# Designing a minibinder against the Bacillota ribonuclease P protein component

Target: MDKSVRLRDNREYNVVYKRGKTYYNRNFSLVVYNSKKGTRIGFSVTKKYGNAVERNRIKRKLREIVRLNFSEFDKGLDMVIIPKKNTEDLTYKQLESALLHVCRKASNKKCQK

Starting binder: GLEELMELIREIVEKNGGKISRSRMYELAEEYAPEFEEAVRYAEENGMKNVDIEDDADEDDRLVIMVMTVLRIFDRRGFNVLLVED

Predicted complex (target, then binder):
Amino acid sequence: MDKSVRLRDNREYNVVYKRGKTYYNRNFSLVVYNSKKGTRIGFSVTKKYGNAVERNRIKRKLREIVRLNFSEFDKGLDMVIIPKKNTEDLTYKQLESALLHVCRKASNKKCQK
Amino acid sequence: GLEELMELIREIVEKNGGKISRSRMYELAEEYAPEFEEAVRYAEENGMKNVDIEDDADEDDRLVIMVMTVLRIFDRRGFNVLLVED
């Protein structure tokens, strides 16, 4: 995932947390905020999720899903993706489907149709 | 109550350079669940609602909502609290 579309520092994450809107499905929470700075994607995986190896593994999978499906995420918004622990039981294809589902729940694509 | 919870969090934050970890905040939300639930009610009553809670919200959804709500209340009151990812 390109560095230009990453939320990177804690202050950027916190603006999203403090002022964003939260969406969720069975597997994810997603916090979305229009900073007017273009698309920026971040990941928040707490220690409650698992050990460092487990947390890095889920982050890597989610980054790959976003990279391969970037047109679905490139909405000019800041998004923080928060996987729930039950994502550890999902296959890659199930994880991809669940992430795209919550992203579409939060987006205005439905309103355009 | 809510004000006592907020003072506790401010003390933790001040001792840690303006920061509190997400994991620590989740621990507080579990330990002080009634006070965090009060924060959600306070936010709704004062126009700070940031999510439409559905009947099927699970415990993880409720934790995220409670933590984001407390952060929003602090922001509205002008207190610097930085939630850090661990």

All structures and binding outcomes here are computed predictions, not measurements.

## Helix 4 and the loop before it

Problem: In binder helix 4, Asp61 touches target Tyr24 and pairs with target Lys84, while Met68 rests on target Tyr17. In the binder's tail, Glu85 hydrogen-bonds to target Tyr17 and Ser44. Can Asp61Tyr + Met68Leu + Glu85Asn be regarded as beneficial?

Solution: No, it is predicted to be very detrimental, so the starting design remains the incumbent, or best so far. Asn85 keeps both hydrogen bonds, but Tyr61 cannot form the salt bridge. That loss may matter, though no swap is tested alone.

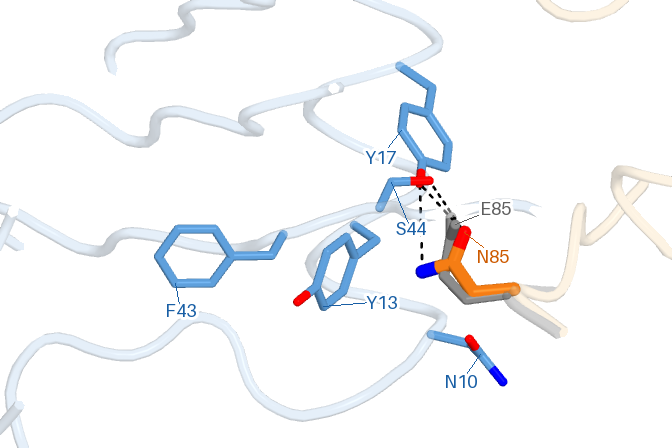
Glu85Asn, old side chain gray and new orange, with target Asn10, Tyr13, Tyr17, Phe43 and Ser44 in blue. Only one of the repeated predictions is pictured each time, with dashes for its possible hydrogen bonds; the discussion ignores those that don't recur across predictions.

Problem: Binder loop residue Asp52 grazes target Lys21 and Tyr24. Can I order Asp52Ser without worrying about losing binding?

Solution: Yes, binding is predicted to improve, and this variant becomes the incumbent. Ser52 makes no lasting contact, but its loop trades backbone hydrogen bonds for new contacts: binder Asn50 meets target Lys21, and binder Asp56 bonds to target Tyr24. Removing a charge may let this acidic loop settle better.

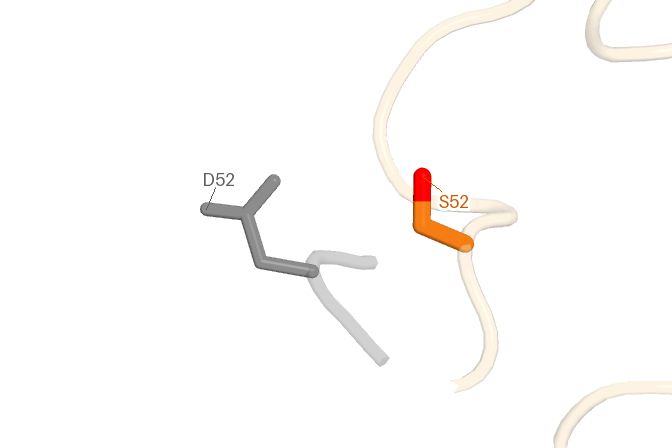
Asp52Ser, with the old binder overlaid on the new pose and no target residue near enough to draw.

Problem: Binder Ser52 has no stable target partner. Is Ser52Glu better, worse or equivalent?

Solution: A far worse binder, by prediction. Glu52 only brushes target Tyr24, and binder Asp56 stops packing against that ring. Both acidic residues trail serine, suggesting that negative charge is unwelcome here.

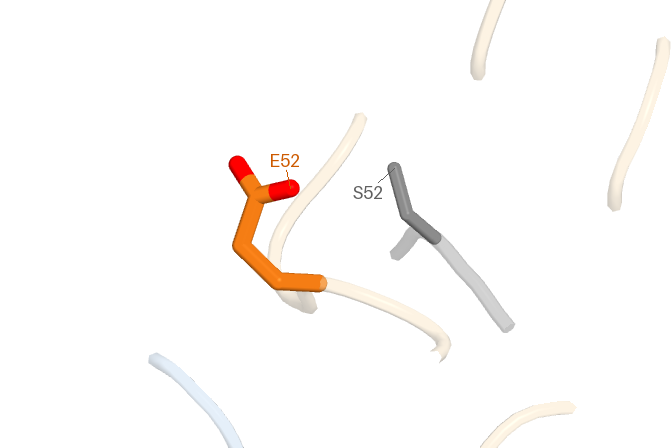
Ser52Glu, with the old binder overlaid on the new pose and no target residue near enough to draw.

## Around the target helix

Problem: Leu82, on binder strand 2, lies against target Asn10, Arg11 and Asn14. Is Leu82Arg beneficial for engaging the target?

Solution: No, it is computed to be severely detrimental. No reliable pose emerges, so new contacts are unknown. Arginine plausibly sacrifices leucine's packing and repels target Arg11.

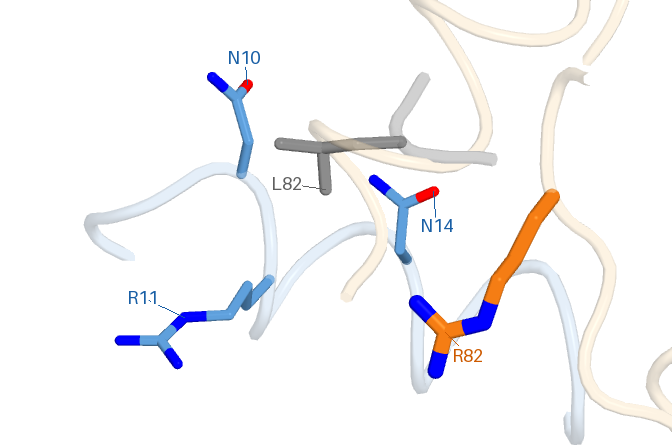
Leu82Arg overlaid on the earlier pose, with target Asn10, Arg11 and Asn14.

Problem: Binder loop residue Glu54 skims target Tyr24, and binder Leu82 covers target Asn10, Arg11 and Asn14. Arg72, in binder helix 4, hydrogen-bonds to the target backbone at Tyr17, Lys18 and Gly20. Can I safely order Glu54Ile + Arg72Tyr + Leu82Glu?

Solution: No, predicted binding drops sharply. The complex cannot be modelled with confidence. Lost backbone bonds and lost leucine packing are both plausible causes.

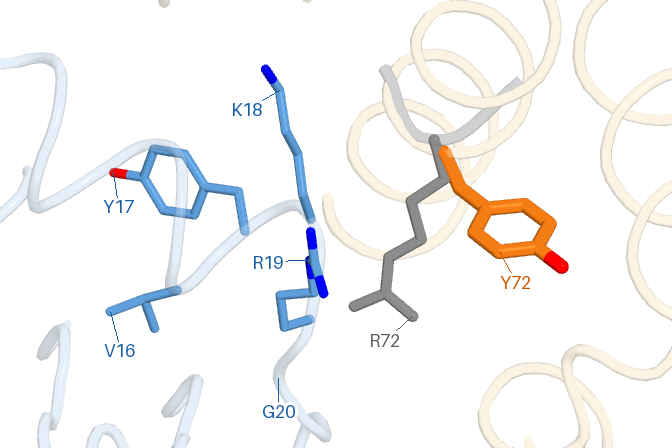
Arg72Tyr overlaid on the earlier pose, with target Val16 through Gly20.

Problem: Besides making those backbone bonds, binder Arg72 leans on target Lys18 and Arg19. Evaluate Arg72Glu: better, worse or equivalent?

Solution: A much worse binder in the model. Glu72 scarcely reaches target Lys18, and the backbone bonds vanish. The likely reason is that a carboxylate cannot donate hydrogen bonds to carbonyl oxygens.

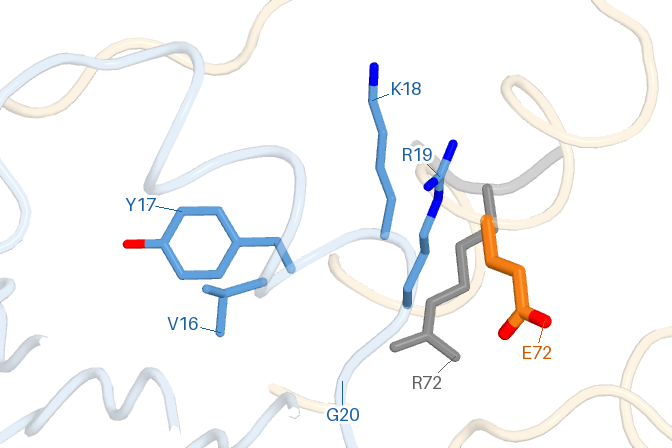
Arg72Glu beside target Val16 through Gly20.

Problem: Asn46, in binder helix 3, has no steady partner. In binder helix 4, Met68 touches target Tyr17 and Val31, and Arg72 holds the target backbone. Can Asn46Gln + Met68Ala + Arg72Lys be considered beneficial?

Solution: Yes, it is predicted to be beneficial, and all three swaps join Ser52 in the incumbent. Lys72 keeps the backbone bonds without leaning on target Arg19, whose backbone now bonds to binder Asn50. Ala68 hardly meets target Tyr17, and Gln46 stays unengaged. Shorter side chains at 68 and 72 may fit better, but this variant cannot apportion credit.

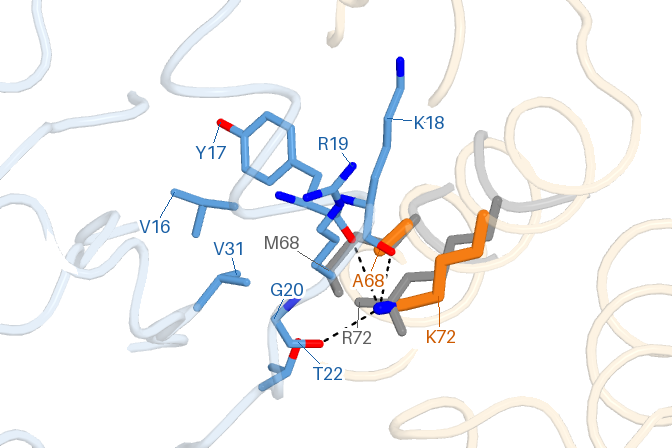
Arg72Lys and Met68Ala with target Val16 through Gly20, Thr22 and Val31.

Problem: Binder Lys72 now bonds to the target backbone and rests on target Lys18. Can I order Lys72Arg without losing binding?

Solution: No, binding is expected to drop. Arginine makes the same bonds but also touches target Arg19, perhaps crowding like charges. This reversal isolates a preference for lysine in the incumbent.

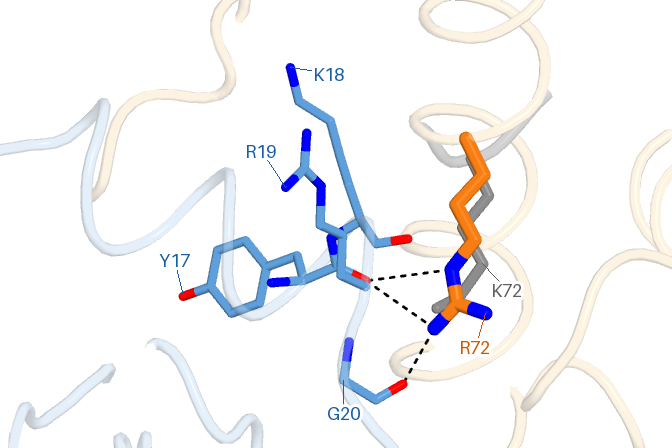
Lys72Arg beside target Tyr17 through Gly20.

## The binder's loops, tail and helix 2

Problem: Binder loop residue Met48 makes no lasting target contact. Is Met48Ile better, worse or equivalent?

Solution: Equivalent, by prediction, so the incumbent stays. Ile48 is also unengaged, which probably explains the tolerance. Elsewhere, binder Asp75 switches its salt bridge from target Lys18 to Arg19.

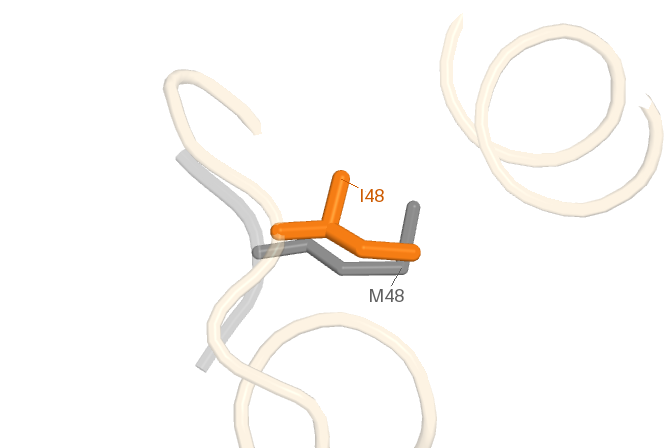
Met48Ile, with no target residue near enough to draw.

Problem: The binder's terminal Asp86 lightly touches target Val45 and Lys47. Does Asp86Tyr benefit engagement?

Solution: No, it is predicted to be highly detrimental, leaving no trustworthy pose. A small acidic residue may suit this lysine-rich patch, but such faint contacts do not explain so large a loss.

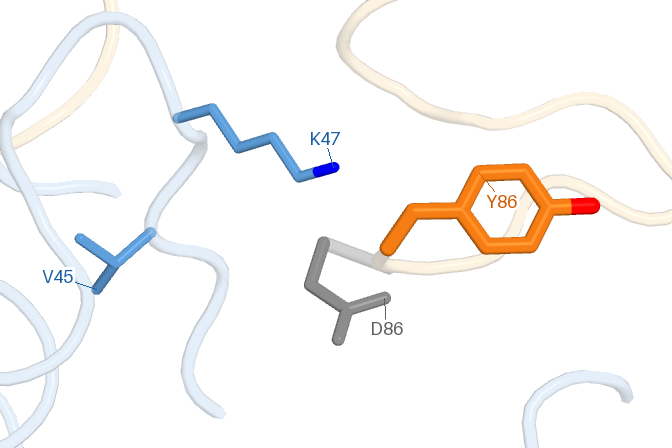
Asp86Tyr overlaid on the earlier pose, with target Val45 and Lys47.

Problem: Arg22, in binder helix 2, hydrogen-bonds to target Tyr17 and Ser44 and packs against target Tyr17 and Thr46. Binder Lys72 holds the target backbone, and binder strand residue Val84 touches target Asn10. Can I safely order Arg22Met + Lys72Arg + Val84Ile?

Solution: Yes, predicted binding holds about steady, though the incumbent stays. Met22 keeps the packing without the hydrogen bonds, and Ile84 still meets target Asn10. Arg72 does not press on target Arg19 here, so the accompanying swaps may relieve or offset its cost.

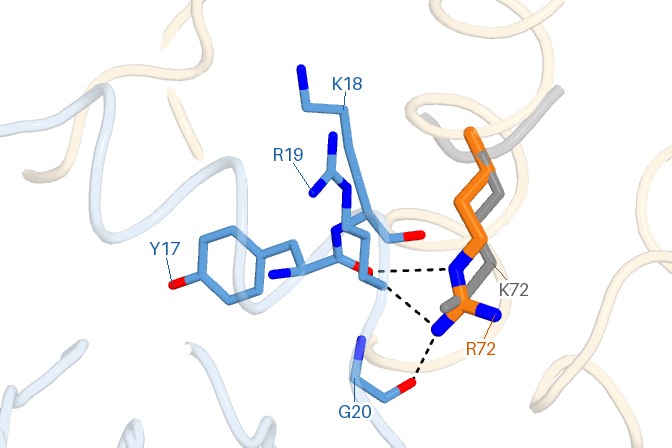
Lys72Arg in the combined variant, with target Tyr17 through Gly20.

Problem: Binder tail residue Glu85 bonds to target Tyr17 and Ser44, lies against target Tyr13 and Tyr17, and makes a backbone bond to target Asn10. Evaluate Glu85Ile: better, worse or equivalent?

Solution: Equivalent in the model, and not adopted. Ile85 retains only the contacts with target Asn10 and Tyr13, while binder Arg22 and Leu71 also release target Tyr17. Glutamate's side-chain bonds seem dispensable, perhaps offset by new bonds such as one from binder Arg22 to the backbone of target Val45.

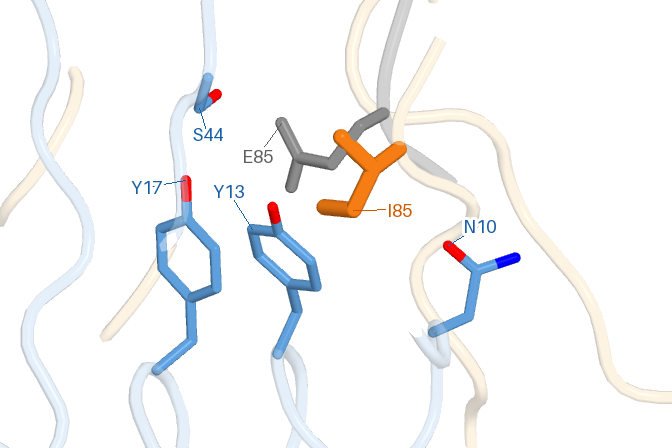
Glu85Ile with target Asn10, Tyr13, Tyr17 and Ser44.

## Near target Tyr17 and farther out

Problem: Binder Lys72 donates hydrogen bonds to the backbone of target Tyr17, Lys18 and Gly20. Can Lys72Phe be regarded as beneficial?

Solution: No, the predicted effect is strongly detrimental. Phe72 merely grazes target Lys18, and binder Asn50 and Asp56 lose contacts too. Like glutamate, phenylalanine has no side-chain donor, which probably costs the binder an anchor.

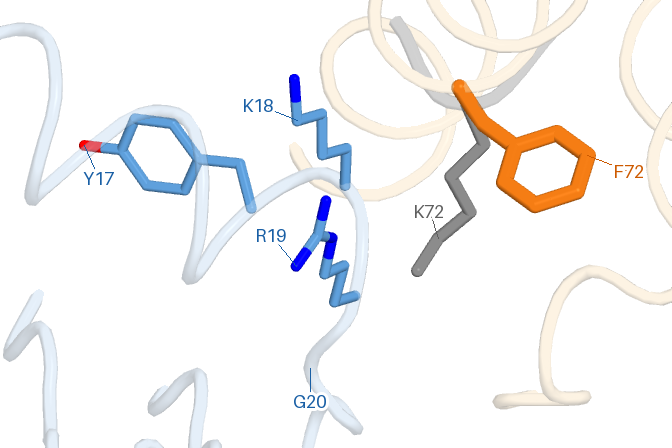
Lys72Phe beside target Tyr17 through Gly20.

Problem: Leu71, in binder helix 4, sits against target Tyr17. Can I order Leu71Tyr without risking binding?

Solution: No, computed binding falls. Tyr71 also reaches target Asn14 and Lys18, but binder Arg22 loses its bond to target Tyr17, and binder Lys72 its bond to target Lys18. The larger ring may disturb more useful contacts than it adds.

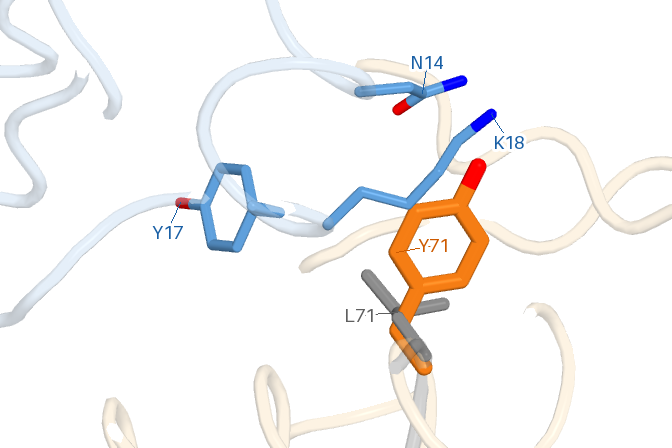
Leu71Tyr with target Asn14, Tyr17 and Lys18.

Problem: Binder strand residue Leu83 nestles against target Tyr17 and makes a backbone bond to target Asn14. Is Leu83His better, worse or equivalent?

Solution: A far worse binder, as modelled. His83 keeps both contacts, but binder Arg22 moves onto target Tyr13, losing its bonds to target Tyr17 and Ser44. Those bonds were expendable in the Met22 variant, so a polar ring in a hydrophobic spot may be the greater problem.

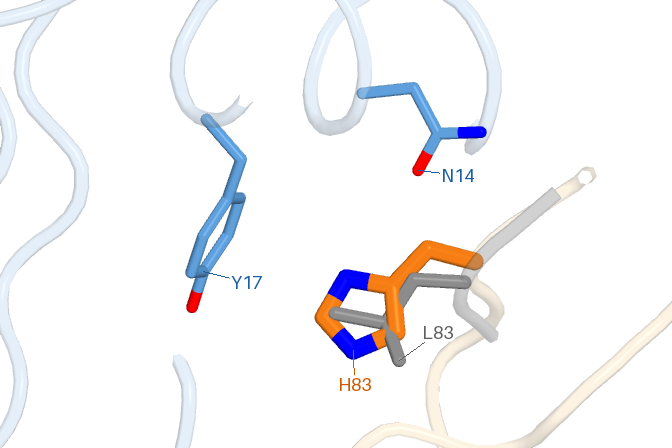
Leu83His with target Asn14 and Tyr17.

Problem: Glu4, in binder helix 1, has no persistent target contact. Is Glu4Ser beneficial?

Solution: No, it is predicted to be inconsequential and is not kept. Ser4 finds no partner either, consistent with a position outside the interface.

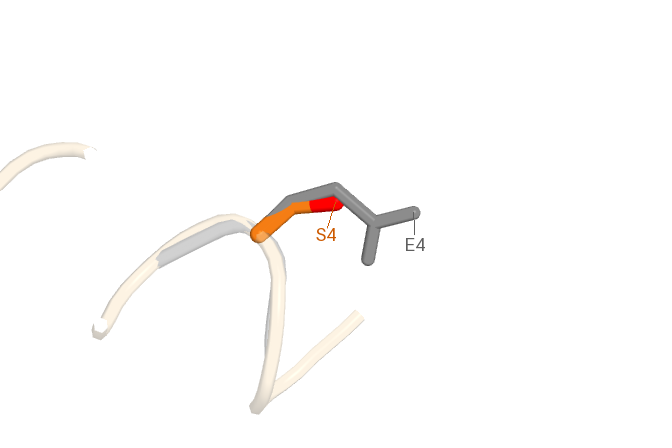
Glu4Ser, with no target residue near enough to draw.

## What the target wants

The best design carries Asn46Gln + Asp52Ser + Met68Ala + Arg72Lys. It is predicted to bind far better than the start, with a confidently modelled interface.

Final binder: GLEELMELIREIVEKNGGKISRSRMYELAEEYAPEFEEAVRYAEEQGMKNVSIEDDADEDDRLVIMVATVLKIFDRRGFNVLLVED

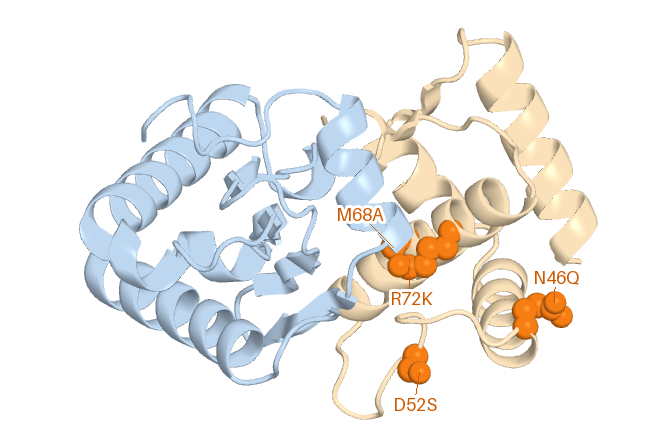
The final complex, target pale blue and binder pale orange, with side chains changed from the start as orange spheres.

The predictions favor a hydrogen-bond donor at binder position 72, preferably lysine, facing the backbone of target Tyr17, Lys18 and Gly20. Along the target helix, they favor leucines at binder positions 71, 82 and 83. They also favor serine at binder position 52 and aspartate at 86. Binder Asp58 and Asp61 pair with target Lys84, and binder Glu30 with target Lys48, although none is tested alone.

Binder positions 4, 48 and 85 tolerate the swaps tried, as do 22 and 84 in combination. The predictions argue against acidic residues at 52, acidic or aromatic ones at 72, tyrosine at 71 or 86, arginine at 82 and histidine at 83.